# A nanobody against the helices and tail of a transposase domain

This site posed the problem of gripping a surface rich in arginine, glutamine and glutamate, side chains that are already well served by water. A binder had to replace the hydrogen bonds it displaced and find nonpolar surface among them. The target was a transposase IS116/IS110/IS902 C-terminal domain-containing protein from Actinomycetes. All structures here were computed, and every effect on binding came from calculation rather than experiment.

Target sequence: MATATTYTLRRLAQRIQALTTEARELEQQITAVLDAHAPQLLQRHGIGPDSAAALLISAGDNPDRMNSEPSFAALCGVSPIEASSGKTRRRRLNRGGDRRANAALYRIALTRSRCDQRTRDYLDRRTAQGLTRREAIRCVKRYIAREIYHLIQQLDLVTQPPATA

Starting nanobody (VHH): QVQLQESGGGLEQPGGSLRLSCATSGVTGSIYIMGWYRQAPGKQRELVATFYSSGSALYADFVEGRFTISRDNAKNTVYLQMNGLRPEDTAVYYCHALIDNEEEFYLDSYWGQGTQVTVSS

Here is the predicted structure of the unmutated complex.
């Protein structure tokens, strides 16, 4: 019993280490691609390579949802209509939101709520005004979705020397 | 109420120059991004150049060094200096501002009415 449990725990730890190394290598590759093609995205607080990749993949898989800020917000599950209507949560989620994109926004919001004073001040103010923390976080996620939407529009932009003429 | 007013469009020869201006008024928050888009007949609106609050400027590949975006903070005005104009630059040029509404914690997008640029061959 104890020997088999110890062996199993050792094998799991070895698998976790191997997967962690593989994840780190992939993150470095994603970071290199993002630094070359979309550096402005990684410059924002809380937007790491994993979150950026998830949002870019969602946008790339749903080009018809990138025609407006509201369409992208709906793709990410943070539409204002969902907050104001009182309709069931199942209807909002079942309308084709991308759960990976929503999770990426949540991770960014959590990082900012820990590390960004402006985000903390907003959350404190809104909860003092009667919002739940969940509702206030949803507002932060919506801000991030609009930010990401506009940054994605700039993926193919480049810097130029001022005197090329 | 936030308003964006473009000016400086017109008719020009290939190789010529125009300077577009976009004046902002009624801003109560901070400007996060300002930029220029263009839309030719029958085509979708496309981003030309962007100016971040950090002072960084980025350009579409088709600009090929011919345009320069700049800002005069004292006048709340963004400029697009367009040199080496080509017939394919013919379009309506729109100013865009992304403004951070601090009280609502919300980024609002505002557009000008557009200014026509025509480059005749």
């Amino acid at each position: 019993m104890a020997t088999a449990t110890t062996y199993t725990l050792r094998r799991l730890a070895q698998r976790i280490q191997a997967l962690t190394t593989e994840a780190r290598e992939l993150e470095q590759q994603i970071t290199a691609v993002l630094d070359a093609h979309a550096p402005q995205l990684l410059q924002r607080h809380g937007i790491g390579p994993d979150s950026a990749a998830a949002l870019l993949i969602s946008a790339g898989d749903n080009p018809d949802r990138m025609n407006s800020e509201p369409s992208f917000a709906a793709l990410c599950g943070v539409s204002p209509i969902e907050a104001s209507s009182g309709k069931t949560r199942r209807r909002r989620l079942n309308r084709g939101g991308d759960r990976r994109a929503n999770a990426a926004l949540y991770r960014i919001a959590l990082t900012r709520s820990r590390c960004d004073q402006r985000t903390r001040d907003y959350l404190d103010r809104r909860t003092a005004q009667g919002l739940t923390r969940r509702e206030a976080i949803r507002c932060v996620k919506r801000y991030i979705a609009r930010e990401i939407y506009h940054l994605i529009q700039q993926l193919d932009l480049v810097t130029q020397p001022p005197a090329t003429a | 109420q936030v308003q964006l007013q473009e000016s400086g469009g017109g008719l020009e020869q290939p190789g010529g120059s125009l300077r577009l201006s976009c004046a902002t008024s009624g801003v109560t928050g901070s400007i996060y991004i300002m930029g220029w888009y263009r839309q030719a007949p029958g085509k979708q609106r496309e981003l030309v150049a962007t100016f971040y609050s950090s002072g960084s400027a980025l350009y579409a590949d088709f600009v090929e060094g011919r345009f320069t975006i700049s800002r005069d903070n004292a006048k709340n005005t963004v400029y697009l200096q367009m040199n080496g104009l080509r017939p394919e630059d013919t379009a309506v040029y729109y100013c865009h501002a992304l403004i951070d509404n601090e009280e609502e914690f919300y980024l609002d997008s505002y557009w000008g009415q557009g200014t026509q640029v025509t480059v005749s061959s």

Numbering is sequential along each chain and follows no antibody scheme. In the starting model, the binder's CDR3 lay against helices bearing target Arg118, Tyr122, Tyr143 and Arg146. Its CDR1 reached target Arg44 and Glu147, while its CDR2 met target Gln154 and the tail beyond. Each candidate was made by substituting binder residues in the running best.

## The CDR2 strands and the CDR3 loop

The first candidate combined p.Thr50Ala and p.Phe105Leu. Thr50 had hydrogen-bonded to target Gln154, and Phe105 had nestled among target Arg118, Thr119, Tyr122, Val140 and Tyr143. Predicted binding was greatly reduced. The complex could not be modelled reliably, so the cost of removing a hydroxyl could not be told from that of shrinking a hydrophobic side chain.

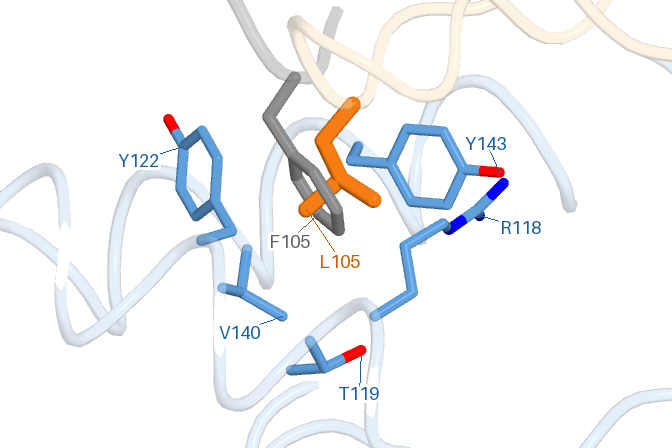
Binder p.Phe105Leu beside target Arg118, Tyr122, Val140 and Tyr143, with the old side chain gray, the new one orange and target residues blue. Dashes in these pictures mark polar contacts in a single prediction; some don't hold up in repeat predictions, and the text doesn't count them.

Next came p.Ser53Asp and p.Tyr59Ile. Ser53 had lacked a consistent partner, while Tyr59 had paired its backbone with that of target Val158. Together they were predicted to strengthen binding greatly, and both were carried forward. Asp53 formed a salt bridge with target Arg44, and Ile59 kept the backbone bond while leaning on target Gln160. Binder Ala57 also gained backbone pairing with Gln160, though binder Tyr52 lost its bond to target Gln154. The new charge pair and the longer hold on the tail were both plausible contributors.

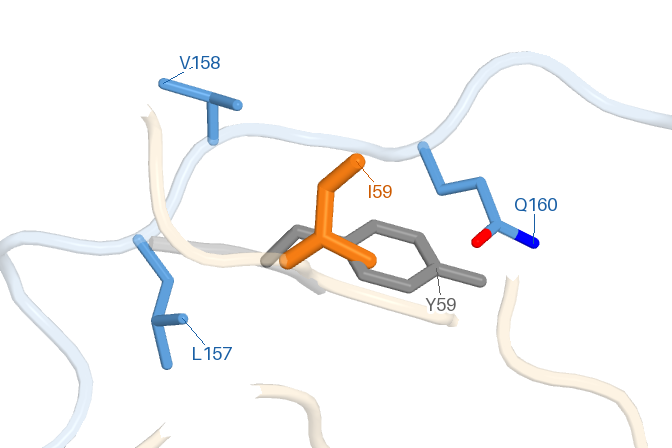
Binder p.Tyr59Ile with target Leu157, Val158 and Gln160.

The pair p.Asp53Tyr and p.Asp100Lys replaced carboxylates that had bridged to target Arg44 and Arg118, respectively. Asp100 had also hydrogen-bonded to target Tyr143. Predicted binding was sharply reduced, and no dependable pose emerged. Losing the salt bridges and bringing a lysine near an arginine probably spoiled the charge match, although neither substitution was tested alone.

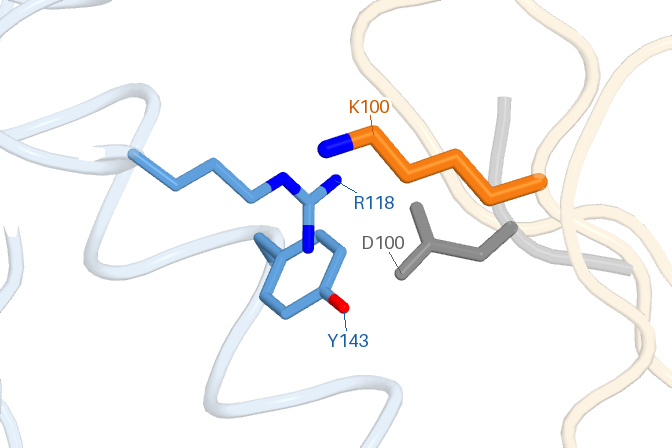
Binder p.Asp100Lys, overlaid on the earlier design's pose, with target Arg118 and Tyr143.

Another candidate carried p.Tyr52His, p.Phe105Leu and p.Tyr106Thr. Tyr52 had rested against target Gln40, Leu151 and Gln154, Phe105 in the patch around target Tyr122, and Tyr106 against target Arg146. Predicted binding was improved, making this the running best. His52 hydrogen-bonded to target Arg44 and Gln154, Leu105 kept most of the phenylalanine's contacts, and Thr106 only grazed target Tyr143. The gain could not be assigned to one substitution, but leucine was evidently acceptable at 105, which cast suspicion on p.Thr50Ala in the first candidate.

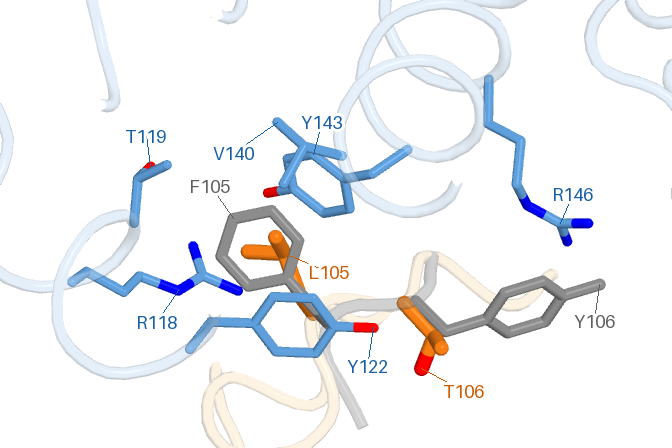
Binder p.Phe105Leu and p.Tyr106Thr with target Arg118, Tyr122, Val140, Tyr143 and Arg146.

Within CDR3, p.Glu102Asp, p.Glu104Asp and p.Leu107Ser came together. Glu102 had contacted target Arg118, Glu104 had paired with target Arg125, and Leu107 had lain across target Tyr143, Arg146 and Glu147. The set was predicted to weaken binding considerably. Asp104 kept its salt bridge, Asp102 scarcely reached Arg118, and Ser107 retained only a backbone bond to Arg146. Loss of the leucine's nonpolar packing was a likely cause, though the shortened acids may have contributed.

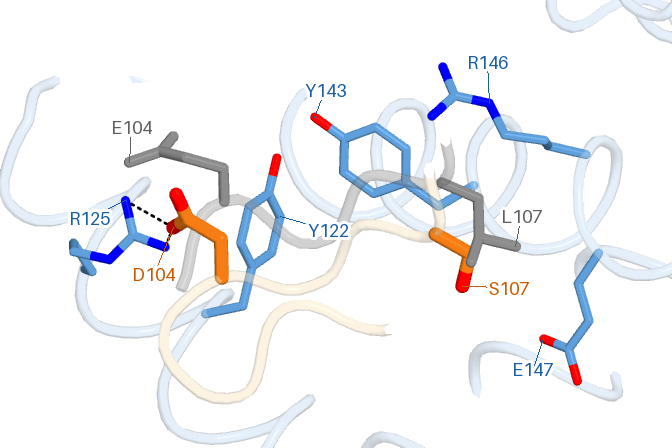
Binder p.Leu107Ser and p.Glu104Asp with target Tyr122, Arg125, Tyr143, Arg146 and Glu147.

## The target's tail and the interface rim

The single substitution p.Ile59Phe changed a residue that had touched target Val158 and Gln160. Predicted binding was reduced. Phe59 kept those contacts, but packing was lost between binder Ala57 and target Gln160, and between binder Glu64 and target Val158. The larger ring may have kept the tail from settling against its other partners.

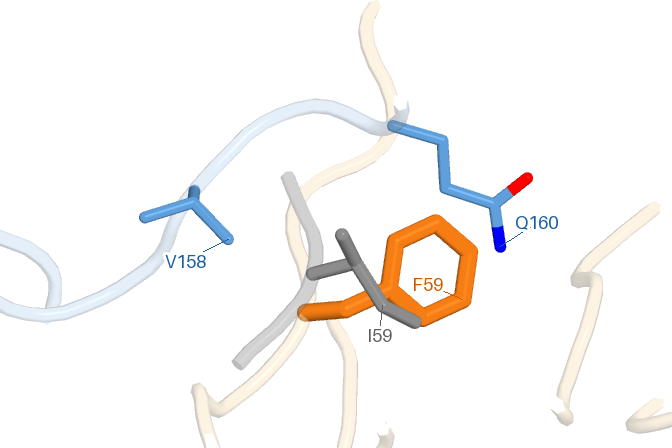
Binder p.Ile59Phe with target Val158 and Gln160.

Nearby, p.Ser56Thr added a methyl group to a residue that had just brushed target Gln43. Predicted binding was essentially unchanged, and serine stayed. Thr56 hydrogen-bonded to Gln43, but such a bond may do little more than replace one to water.

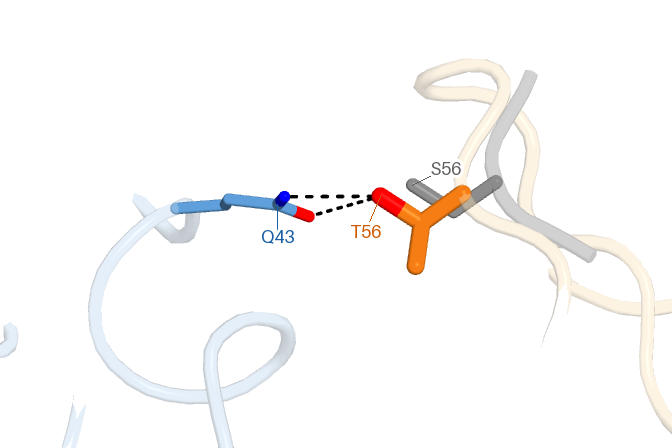
Binder p.Ser56Thr with target Gln43.

With p.Glu102Leu, the candidate lost an acid that had lain against target Arg118 and bonded to it through the backbone. This left predicted binding about the same and was not kept. Leu102 still rested on the arginine, without the hydrogen bond, suggesting that charge mattered little here.

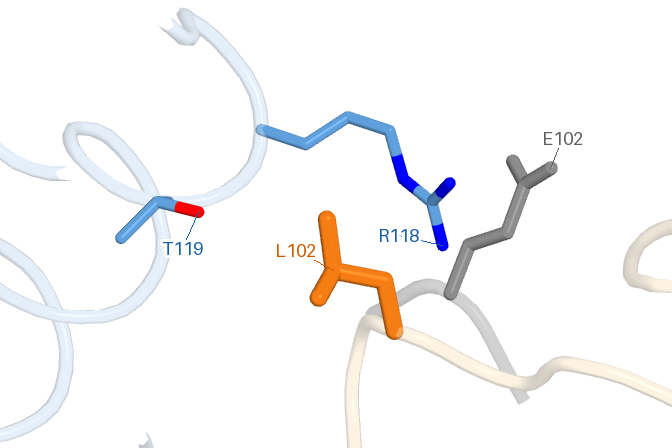
Binder p.Glu102Leu with target Arg118 and Thr119.

## The helical face and target Arg44

In CDR1, p.Ile33Pro replaced a side chain in only glancing contact with target Leu151 and Gln154. It was predicted to weaken binding. Pro33 reached target His150, but neighbouring binder Tyr32 lost its hydrogen bonds to target Arg44 and Glu147. Proline's constrained backbone probably shifted the tyrosine.

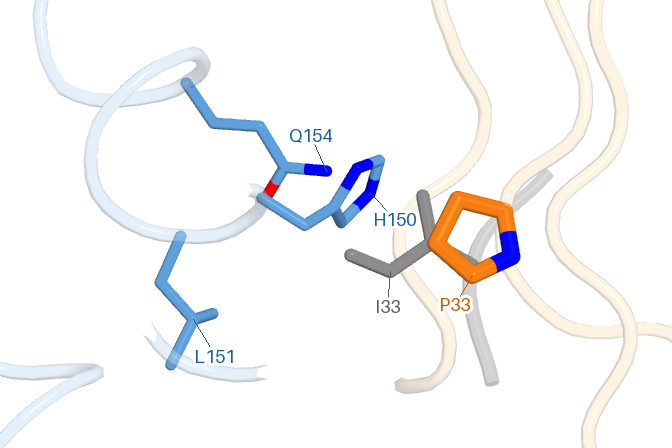
Binder p.Ile33Pro with target His150, Leu151 and Gln154.

The following candidate joined p.His96Gln to p.Leu107Trp. His96 had made no lasting target contact, whereas Leu107 had covered target Tyr143, Arg146 and Glu147. Predicted binding was markedly reduced. Trp107 kept those partners and added a bond to the Tyr143 backbone, yet binder Tyr32 and His52 lost their bonds to target Glu147 and Arg44, respectively. The bulky indole may have disturbed the wider fit, though an effect of Gln96 could not be excluded.

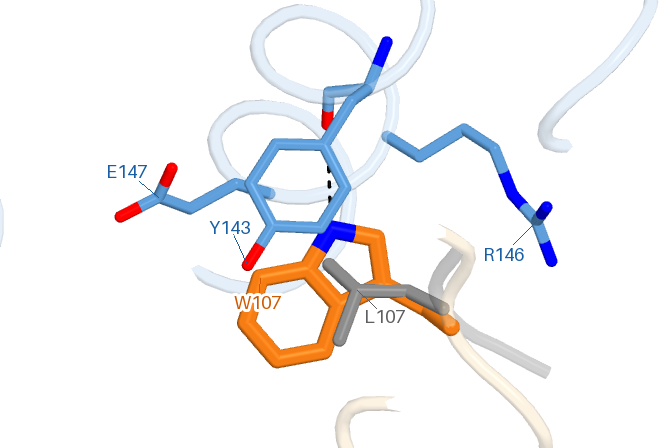
Binder p.Leu107Trp with target Tyr143, Arg146 and Glu147.

Then p.His52Ser removed a ring that had touched target Gln40 and hydrogen-bonded to target Arg44 and Gln154. Predicted binding was little changed, and histidine was retained. Ser52 hardly reached Arg44, while binder Ser109 gained bonds to target Glu69 and His150. Either the histidine's bonds were worth little or the new contacts compensated.

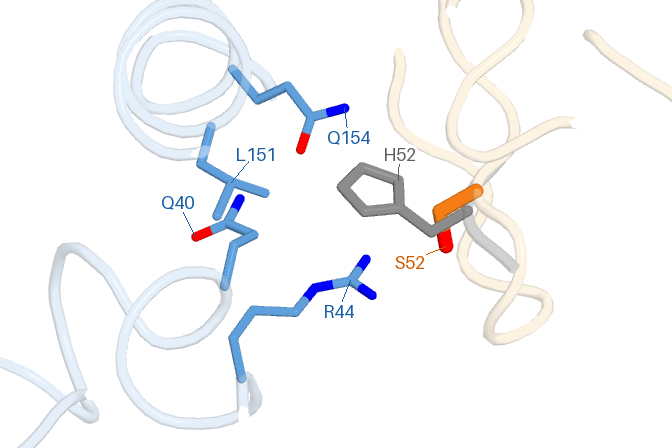
Binder p.His52Ser with target Gln40, Arg44, Leu151 and Gln154.

The substitutions p.His52Tyr and p.Ile59Tyr restored two original residues, in place of the histidine bonded to target Arg44 and Gln154 and the isoleucine along the tail. They were predicted to weaken binding substantially. Tyr52 met target Gln40 and Leu151 without hydrogen bonding, and both Tyr59 and binder Ala57 lost their backbone pairing with the tail. As with phenylalanine, a ring at 59 seemed to fit poorly, although Tyr52 may have shared the blame.

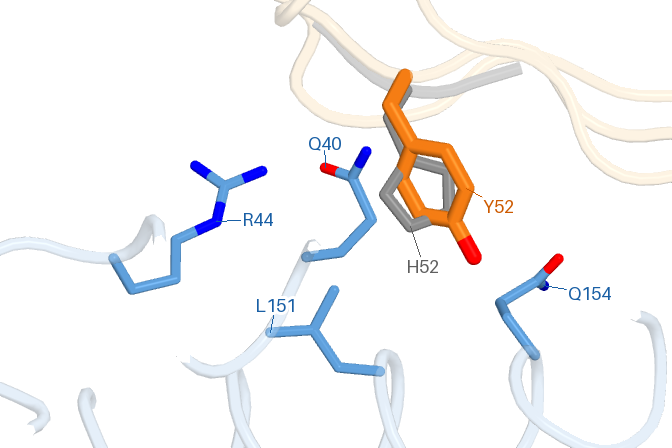
Binder p.His52Tyr with target Gln40, Arg44, Leu151 and Gln154.

A further candidate brought together p.Tyr32Lys, p.Asp53Asn and p.Ala57Asn. Tyr32 had bonded to target Arg44 and Glu147, Asp53 to the same arginine, and Ala57 to the backbone of target Gln160. Predicted binding was greatly reduced. Asn57 preserved the alanine's contacts, but neither Lys32 nor Asn53 held on to the target. The damage probably centred on Arg44, now deprived of both an aromatic neighbour and a countercharge.

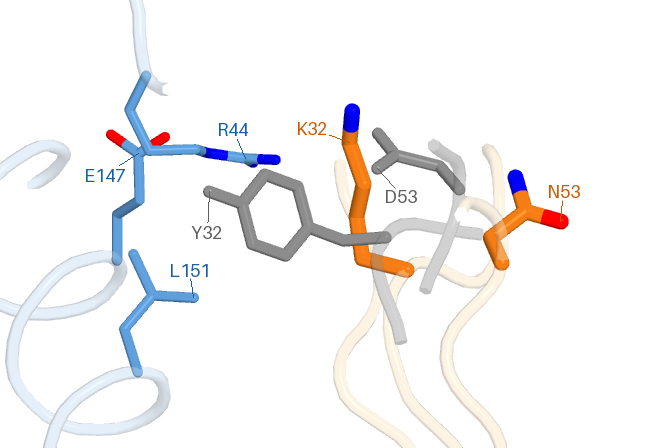
Binder p.Tyr32Lys and p.Asp53Asn with target Arg44, Glu147 and Leu151.

Position 33 changed again with p.Ile33Tyr, where isoleucine had only skimmed target Leu151 and Gln154. This was predicted to strengthen binding, and the candidate became the running best. Tyr33 lay against target His150, as proline had, but the bonds made by binder Tyr32 survived. The ring apparently added useful contact without distorting CDR1.

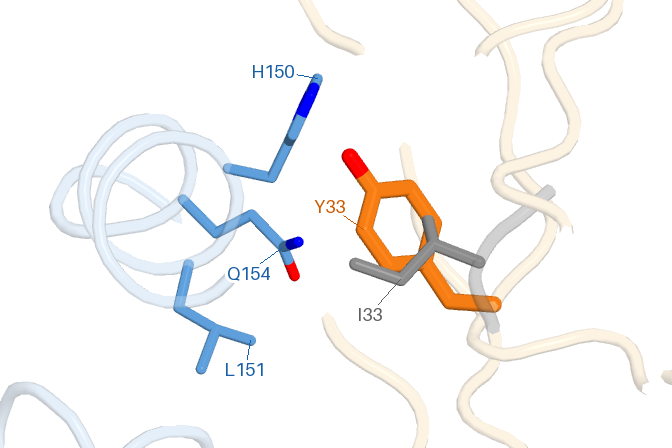
Binder p.Ile33Tyr with target His150, Leu151 and Gln154.

On that background came p.Thr50Arg, p.Ser56Gly and p.Leu107Val. Thr50 had hydrogen-bonded to target Gln154, Ser56 by now to target Gln43, and Leu107 had sat on target Tyr143, Arg146 and Glu147. Predicted binding was severely reduced, with no trustworthy pose to explain why. Crowding by arginine, added flexibility from glycine and valine's shorter reach were all possible causes.

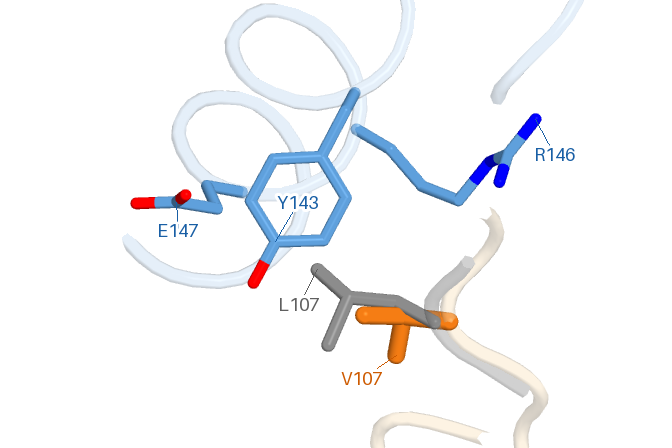
Binder p.Leu107Val, superimposed on the earlier design's pose, with target Tyr143, Arg146 and Glu147.

The combination of p.Tyr33Asn and p.Asp53Ile altered the partners of target His150 and Arg44. It was predicted to weaken binding greatly. Asn33 hydrogen-bonded to target Gln154, but binder Thr50 and His52 lost their own bonds to it, and Ile53 found no stable partner. The new bond presumably could not repay these losses on top of the missing ring contact and salt bridge.

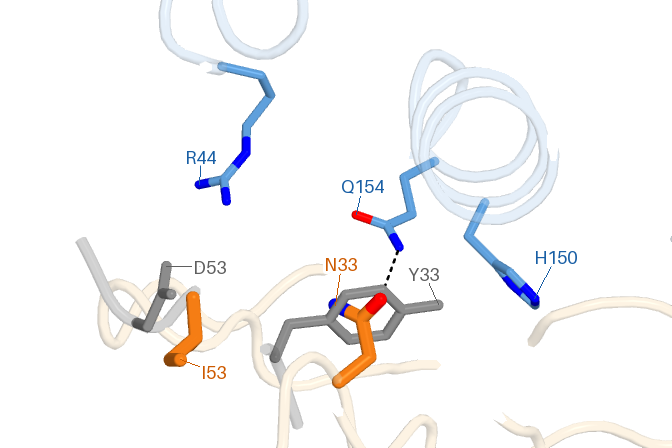
Binder p.Tyr33Asn and p.Asp53Ile with target Arg44, His150 and Gln154.

## The whole interface

The best design overall carried p.Ile33Tyr, p.Tyr52His, p.Ser53Asp, p.Tyr59Ile, p.Phe105Leu and p.Tyr106Thr. Its predicted binding was greatly improved over the start, and its interface was modelled with confidence.

Final sequence: QVQLQESGGGLEQPGGSLRLSCATSGVTGSIYYMGWYRQAPGKQRELVATFHDSGSALIADFVEGRFTISRDNAKNTVYLQMNGLRPEDTAVYYCHALIDNEEELTLDSYWGQGTQVTVSS

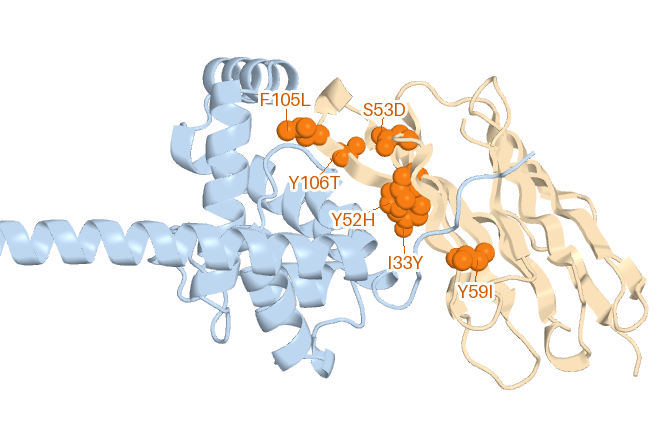
The final complex, with the target pale blue, the binder pale orange and side chains that differ from the start as orange spheres.

The predictions favored binder acids facing the target's arginines, particularly Asp53 at Arg44 and Asp100 at Arg118, although these were only changed alongside other residues. In CDR1 they favored Tyr32 spanning target Arg44 and Glu147, and Tyr33 against target His150, the one gain traced to a single substitution. Medium-sized aliphatic side chains suited binder position 107 on the helical face and position 59 beside the tail, where CDR2 paired with the target's backbone. Leucine sufficed at 105, and the small, polar Thr50 appeared worth keeping opposite target Gln154.

Binder positions 52, 56 and 102 tolerated some variation. The predictions argued against proline at 33 and aromatic rings at 59 and, less directly, against removing the acids at 53 and 100 or resizing Leu107. An extra hydrogen bond did not by itself improve predicted binding, and new contacts were a poor trade when they cost those of binder Tyr32.